Fitting a nanobody to a staphylococcal LuxR-family regulator

The nanobody in this study covered a largely helical surface of a LuxR C-terminal-related transcriptional regulator from Staphylococcus. Leucines and aromatic rings made up much of that surface, with charged side chains around them. All structures and outcomes were computed rather than measured, so every effect on binding is a prediction.

Target sequence: IFELDNLPNINDPFDDARILYNNFLSYLSEKEQLWLRLKLAGYKQKELAKELNCSISTLKNYQNRVKIKYKNYYLNK

Starting nanobody: QVQLQESGGGLVQPGGSLRLSCAASGSISNFISVGWYRQAPGKQREQVATINFFGARKYADSVKGRFTISRDNAKNTVYLQMNSLKPEDTAVYYCNALRLTRGGDEVDSWGQGTQVTVSS

Modelled complex:
């Protein structure tokens, strides 16, 4: 399950989740964007590895990098 | 394709509490966003609370400190704990999920709604 623990609750008015998602995508490398889009579309690990032309162990690296970038993006917006 | 079913609404006195549930027919761990909206008669539908894919929670100003959104990924269920209810919280509450299809389309799924009435 992909989730960022300890993110603060946001007290700001609701931002369009679609806009936030697409803006965050622009912060990612091309391969990270593909990983995230396919992950959110419900692709399983073997399917992700095939589409990214990488090993399953490499998928953990994409997941970790995207988590770190989102934390930085969220805190520095 | 994903079905959402709300439950837990009802009639409650001011100051009371209710817990809404939204059961999804599929995994909610991969949604871009899942959460709660409400619509009172004659008013526009408004966001109440959401959780996005990364776990960030957002709340409407009118409910901050009184409502808490949570999710249980094992049960594919999202909850809204509503405390200190006021008559202005009276509305139909809808569950919403924003998801991505395998074709890359962004799709909203909506539940049927559950009525919450706060009245003496």
């Amino acid at each position: 399950i992909f989730e960022l623990d300890n993110l603060p609750n946001i007290n700001d008015p609701f931002d369009d989740a679609r806009i936030l998602y697409n803006n965050f995508l622009s912060y990612l490398s091309e391969k990270e964007q593909l990983w995230l889009r396919l992950k959110l579309a419900g692709y399983k690990q073997k399917e992700l590895a095939k589409e990214l032309n990488c090993s399953i162990s490499t998928l953990k690296n994409y997941q970790n990098r995207v988590k770190i970038k989102y934390k930085n993006y969220y805190l520095n917006k | 394709q994903v079905q959402l079913q709300e439950s837990g609404g009802g009639l409650v006195q001011p100051g009371g509490s209710l817990r809404l549930s939204c059961a999804a027919s599929g995994s909610i761990s991969n949604f871009i966003s899942v959460g709660w909206y409400r619509q009172a008669p004659g008013k526009q539908r408004e966001q109440v609370a959401t959780i996005n894919f990364f776990g960030a929670r957002k709340y409407a100003d009118s409910v901050k400190g009184r409502f808490t959104i949570s999710r249980d990924n094992a049960k594919n269920t999202v909850y809204l704990q509503m405390n200190s209810l006021k008559p202005e919280d009276t509305a139909v509450y809808y569950c919403n999920a924003l998801r991505l299809t395998r074709g890359g389309d962004e799709v909203d799924s909506w539940g049927q709604g559950t009525q919450v009435t706060v009245s003496s």

Both chains are numbered sequentially, without an antibody numbering scheme, and residues belong to the nanobody unless assigned to the target. At the start, Phe53 and Phe54 of CDR2 lay against hydrophobic target residues, while CDR3 formed salt bridges with target Arg18 and Glu47. Each trial was compared with the working design, the best found up to then.

The first trial, Glu106Gln in CDR3, left computed binding about the same. Glutamate had formed a salt bridge with target Arg18 and a hydrogen bond with target Asn22. Glutamine hydrogen-bonded to both, which suggested that a neutral polar group could stand in for the charge. Glu106 was retained.

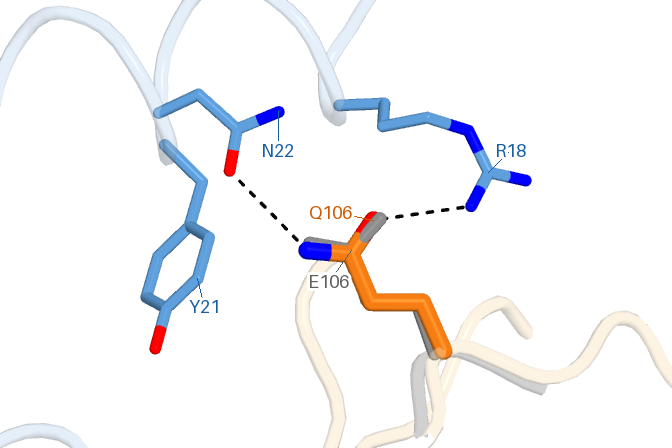
Glu106Gln beside target Arg18, Tyr21 and Asn22, with the old side chain gray, the new one orange and target residues blue. Throughout, dashed lines are the polar contacts of just the one model drawn; the text follows the consensus of the predictions, so the two can differ.

Tyr59Ser in CDR2 was predicted to bind more tightly. The tyrosine had only grazed target Asn9, and the serine only grazed target Phe14. Nearby Lys58 now packed against that phenylalanine, although Leu100 lost contact with target Ala41. The smaller residue may have let its neighbor settle, and Ser59 entered the working design.

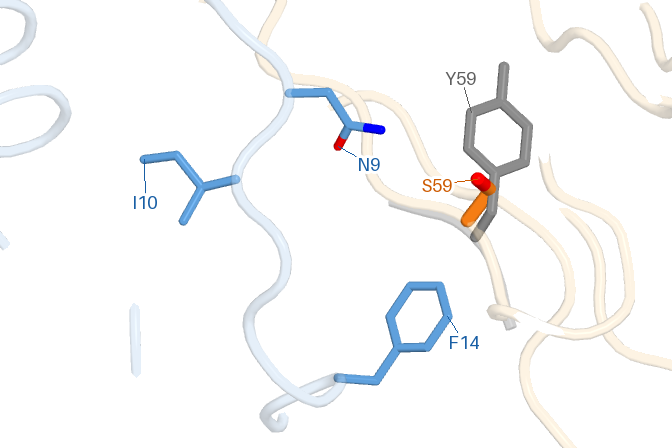
Tyr59Ser with target Asn9, Ile10 and Phe14.

Combining Asn30Asp, Phe31Trp and Thr101Ile with Ala56Gly sent computed binding sharply down. Asp30 gained a salt bridge with target Lys39, while positions 31 and 101 stayed marginal. Glycine gave up the packing of Ala56 against target Tyr70 and Tyr74, a plausible cost that this trial could not isolate.

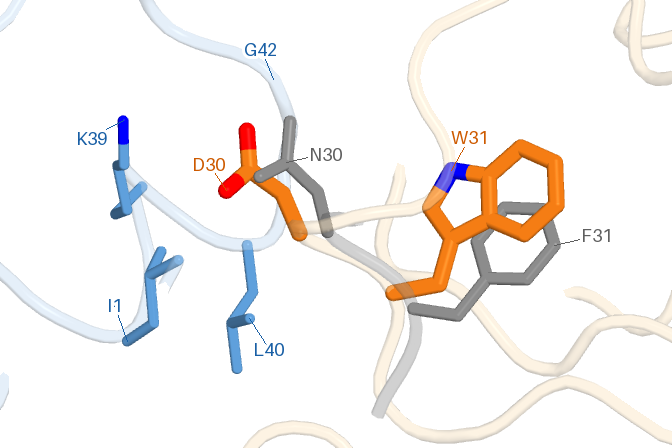
Asn30Asp and Phe31Trp near target Lys39 and Leu40.

The set Phe31Ile, Ser59Leu, Thr101Tyr and Arg102Ser was strongly disfavored by the calculation, which found no reliable placement for the nanobody. Of the original residues, only Arg102 in CDR3 had made substantial contacts, packing on target Tyr43 and pairing with target Glu47. Serine lacks the reach and charge to do likewise, though the other substitutions may have contributed.

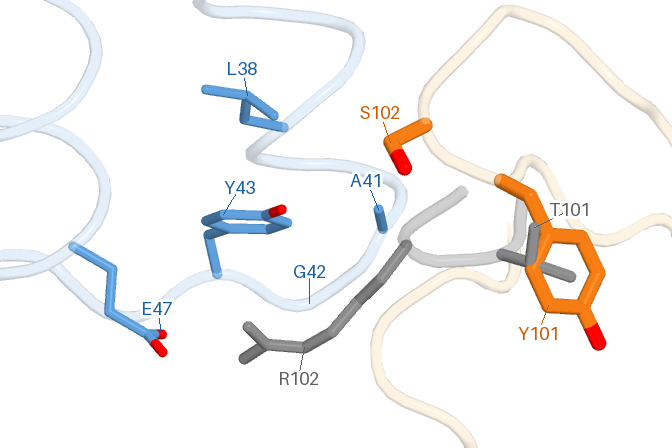
Arg102Ser and Thr101Tyr, laid onto the earlier pose, near target Ala41, Tyr43 and Glu47.

Gly55Phe in CDR2 was predicted to destabilize the complex. Glycine had brushed target Glu3, Leu4 and Leu7, but the ring found no stable partner. The nanobody shifted, and Phe53 and Phe54 both left target Phe2. This turn probably had little room for bulk, or needed the backbone freedom of glycine.

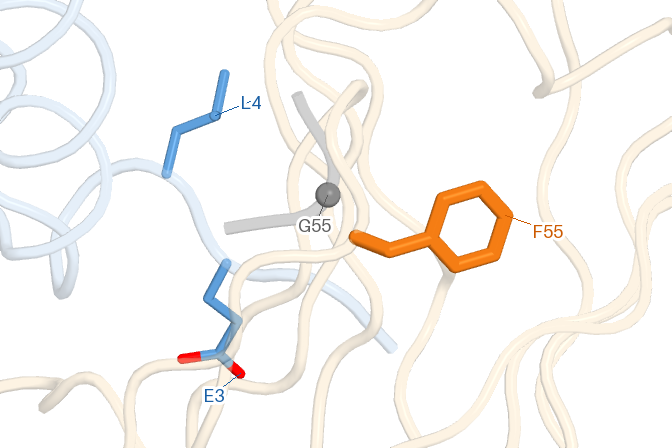
Gly55Phe beside target Glu3 and Leu4.

With Ala56Gly, Ser59Tyr, Asp105Glu and Glu106Ile together, computed binding went down. Ile106 packed against target Arg18 and Tyr21 but could form neither the salt bridge nor the hydrogen bond of glutamate. Position 56 again lost its packing, the earlier serine substitution was reversed, and position 105 remained out of steady contact. Several costs may have added up.

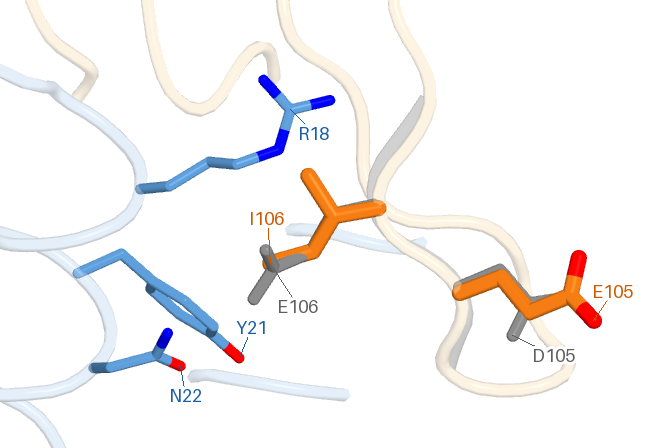
Glu106Ile and Asp105Glu, shown with target Arg18, Tyr21 and Asn22.

Gly104Leu in CDR3 made little difference to predicted binding. Leucine reached target Arg37 and Leu38, where glycine had made no lasting contact. Meanwhile Phe53 exchanged partners and Phe54 lost target Leu36, perhaps offsetting the gain. The working design stayed as it was.

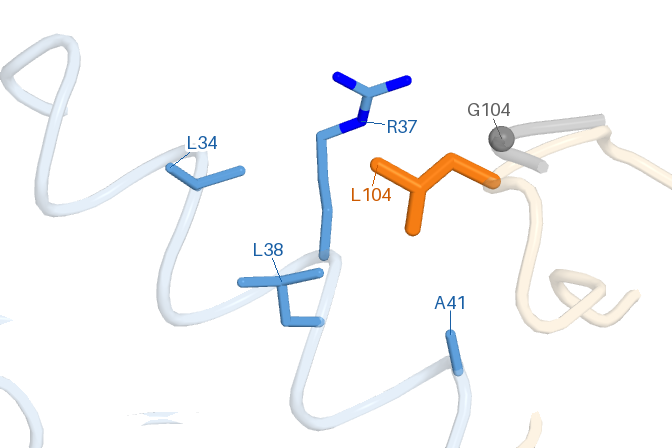
Gly104Leu near target Leu34, Arg37, Leu38 and Ala41.

The CDR2 pair Ala56Tyr and Lys58Phe was predicted to bind more weakly. Tyr56 kept the alanine's partners, target Tyr70 and Tyr74. Phe58 moved from target Phe14 to Tyr74 and removed a positive charge that had lain near target Lys77. However, the nanobody shifted and both Phe53 and Phe54 lost target Phe2, so the rings may have fitted at their neighbors' expense.

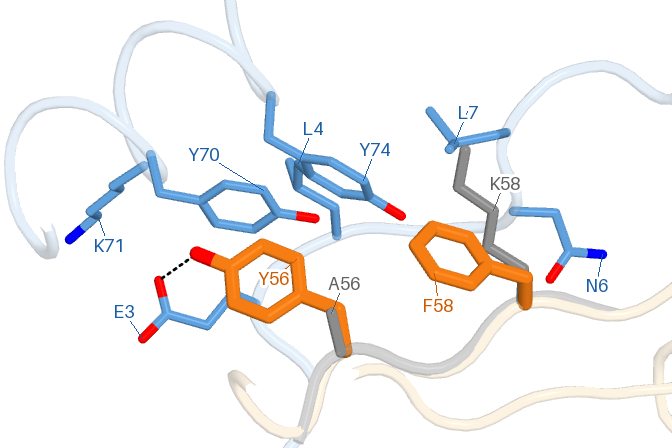
Lys58Phe and Ala56Tyr near target Leu7, Tyr70 and Tyr74, with the old binder laid onto the new pose.

Next came Phe31Ile, Arg57Phe, Ser59Asp and Leu98Arg, which lowered computed binding greatly and left the pose uncertain. The first three positions had been peripheral, whereas Leu98 in CDR3 had packed against target Ala17 and Arg18. A second arginine there could be repelled, but no single cause was established.

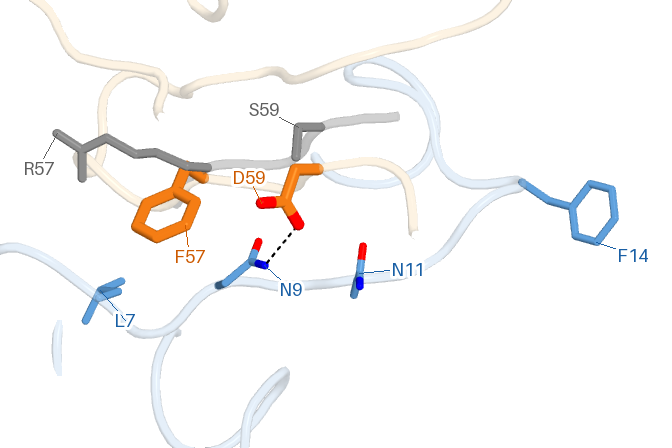
Arg57Phe and Ser59Asp near target Leu7, Asn9, Asn11 and Phe14.

Phe54Trp, Gly55Arg, Arg102Phe and Asp108Ile were together predicted to destabilize the complex severely, and no dependable pose emerged. Phe54 had sat among target Phe2, Phe24, Leu36, Val66 and Tyr70. The set enlarged both that ring and the adjacent glycine, and removed the charges that paired with target Glu47 and Arg18. Any of these could have mattered.

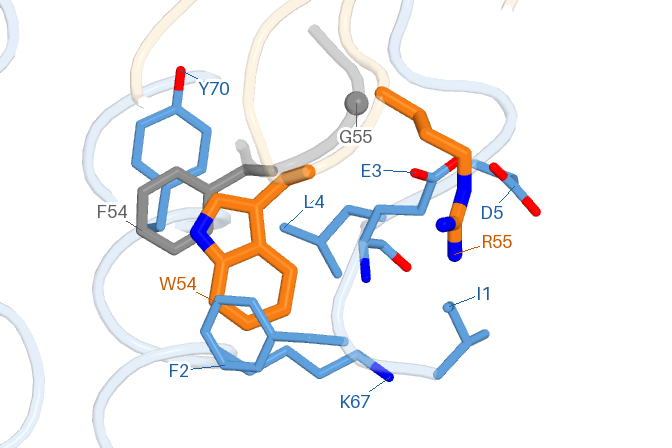
Phe54Trp and Gly55Arg, laid onto the earlier pose, near target Phe2, Leu4 and Tyr70.

The calculation disfavored Asn30Arg in CDR1 combined with Thr50Asp in CDR2. Position 30 exchanged packing on target Leu40 for Gly42, Asp50 pressed against target Phe14, and Phe54 lost target Leu36. A carboxylate against a hydrophobic ring is usually a poor match, which may explain part of the decline.

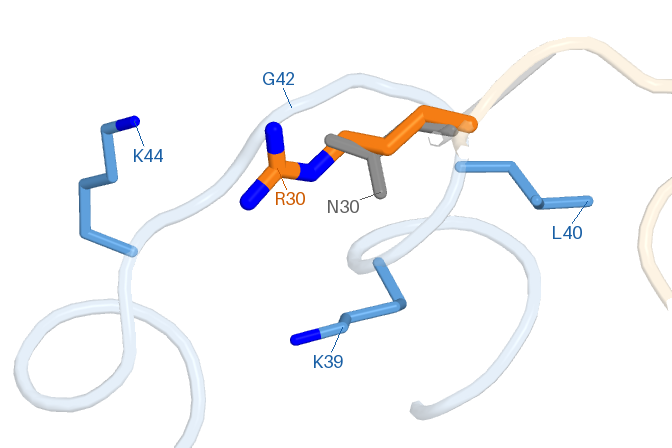
Asn30Arg near target Lys39, Leu40, Gly42 and Lys44.

Computed binding went up with Phe53Tyr, Arg57Thr, Gly104Leu and Asp105Glu. Tyr53 kept target Leu36 and Leu40 but released Phe2, and positions 57 and 105 made little or no contact. Leu104 packed on target Arg37 and Leu38 and added a backbone hydrogen bond to Arg37, while Arg102 gained one to target Tyr43. CDR3 thus appeared better seated, although Gly104Leu alone had been neutral. All four substitutions were carried forward.

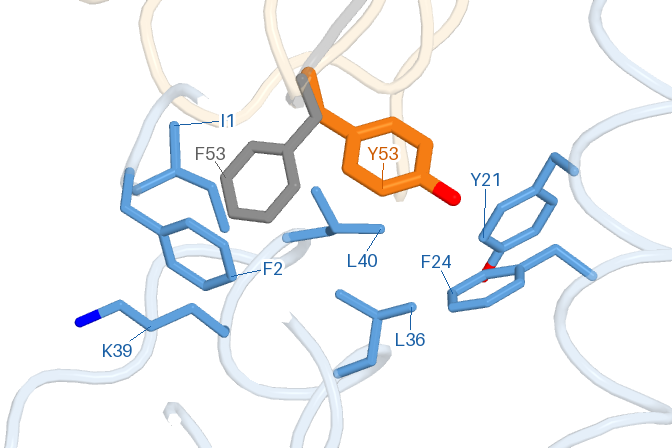
Phe53Tyr among target Phe2, Phe24, Leu36 and Leu40.

On this background, Lys58Phe alone left predicted binding essentially unchanged. Lysine had only skimmed target Leu20, whereas the ring packed against both Leu20 and target Tyr74. Leu104 lost its backbone hydrogen bond, possibly canceling the benefit, and Lys58 was kept.

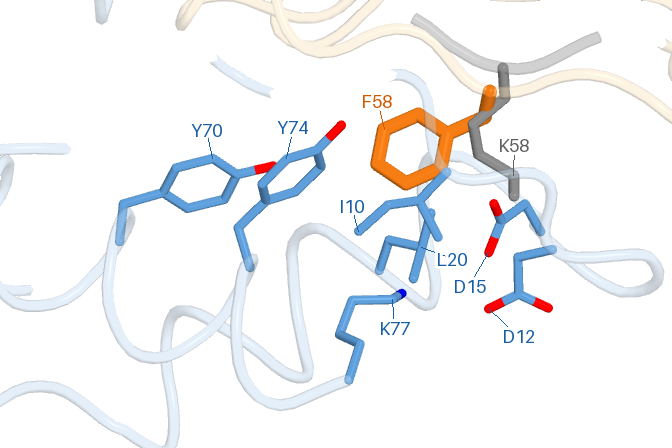
Lys58Phe near target Leu20, Tyr70, Tyr74 and Lys77.

Tyr53Val was neither favored nor disfavored by the calculation. Valine held target Leu40 and traded target Leu36 for Ile1, while Lys58 found a salt bridge with target Asp12. An aromatic ring seemed dispensable here, but Tyr53 remained in the working design.

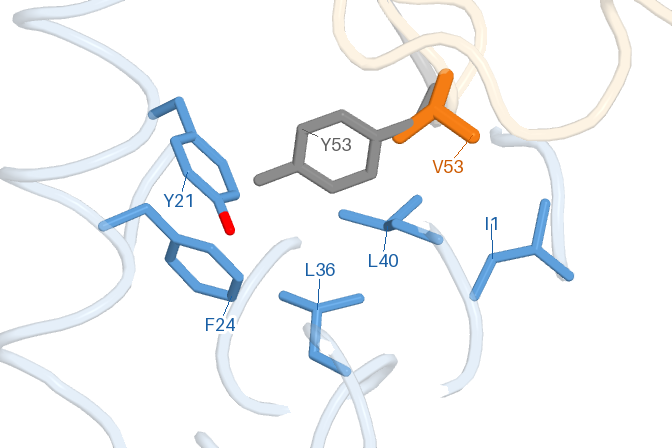
Tyr53Val near target Ile1, Leu36 and Leu40.

Arg102Trp was predicted to bind far more weakly. The arginine's packing and backbone hydrogen bond with target Tyr43 disappeared, as did its salt bridge with target Glu47. The nanobody took a different pose, with tryptophan against target Leu4, Tyr70 and Lys71. This single substitution suggested that Arg102 helped fix the orientation of the whole binder.

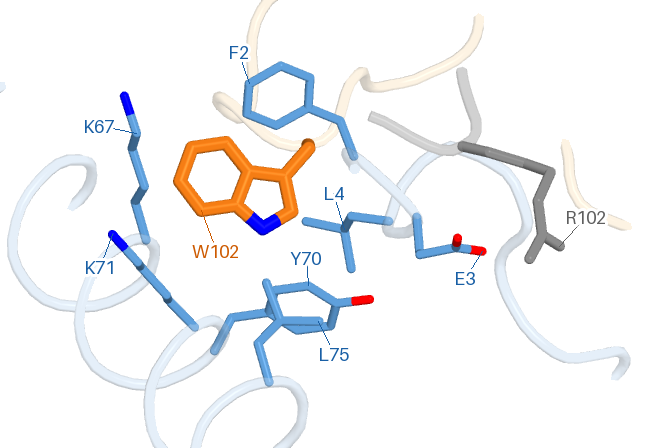
Arg102Trp near target Leu4, Tyr70 and Lys71, with the old binder laid onto the new pose.

Ala56Tyr and Lys58Phe, tried together on the current working design, were predicted to stabilize the complex. Tyr56 laid a larger surface against target Tyr70 and Tyr74, and Phe58 spanned target Leu20 and Tyr74, this time with no shift in pose. Since Phe58 alone had been neutral, the gain appeared to need Tyr56. The pair's earlier disfavor showed how much the surrounding sequence mattered. Both substitutions were adopted.

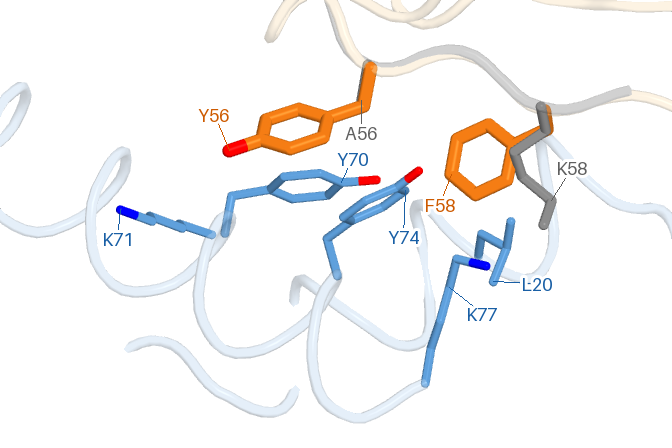
Lys58Phe and Ala56Tyr near target Leu20, Tyr70 and Tyr74, with the old binder laid onto the new pose.

Ser33Thr, Tyr53Phe, Phe54Leu and Thr101Ser together brought a large fall in computed binding. Thr33 gained packing on target Ala17 and Phe53 on target Phe24, while position 101 stayed marginal. Leu54 touched target Lys67 and Tyr70 but lost target Phe24, Leu36 and Val66. The pose shifted, pulling Tyr56 off target Tyr74 and Phe58 off target Leu20. Poorer filling at position 54 was a likely cause, though it was not tested alone.

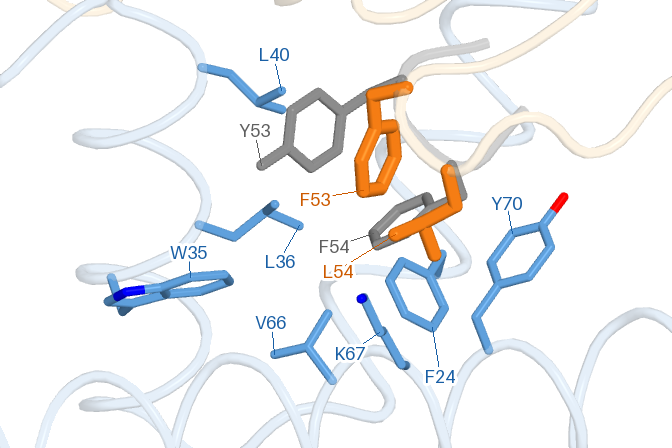
Phe54Leu and Tyr53Phe among target Phe24, Leu36, Leu40, Val66 and Tyr70.

The best design overall carried Phe53Tyr, Ala56Tyr, Arg57Thr, Lys58Phe, Tyr59Ser, Gly104Leu and Asp105Glu. It was predicted to bind far more tightly than the starting nanobody, with a confidently modeled interface.

Final nanobody: QVQLQESGGGLVQPGGSLRLSCAASGSISNFISVGWYRQAPGKQREQVATINYFGYTFSADSVKGRFTISRDNAKNTVYLQMNSLKPEDTAVYYCNALRLTRGLEEVDSWGQGTQVTVSS

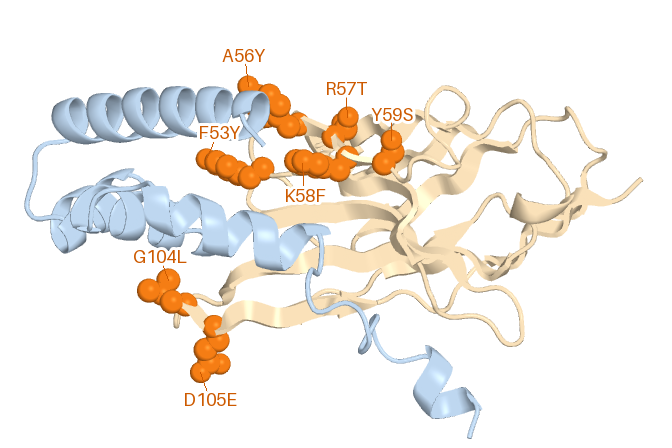
The final complex, with the target pale blue, the binder pale orange and side chains that differ from the start as orange spheres.

For this target, the predictions favored a hydrophobic CDR2 paired with a CDR3 that supplied complementary charges. Phe54 filled the patch formed by target Phe24, Leu36, Val66 and Tyr70, and position 53 accepted a ring or valine against target Leu40. Aromatic residues at 56 and 58 covered target Leu20, Tyr70 and Tyr74, but helped only in a background that held the pose. Serine was preferred to tyrosine at 59.

In CDR3, the predictions favored arginine at 102, facing target Tyr43 and Glu47. Leucines at 98, 100 and 104 packed against the target helices, Asp108 paired with target Arg18, and position 106 accepted glutamate or glutamine beside target Arg18 and Asn22. The clearest changes to avoid were a bulky ring at 55 and tryptophan at 102. Replacing Phe54, trimming position 56 to glycine and putting arginine at 98 were also disfavored, though only in combination with other substitutions.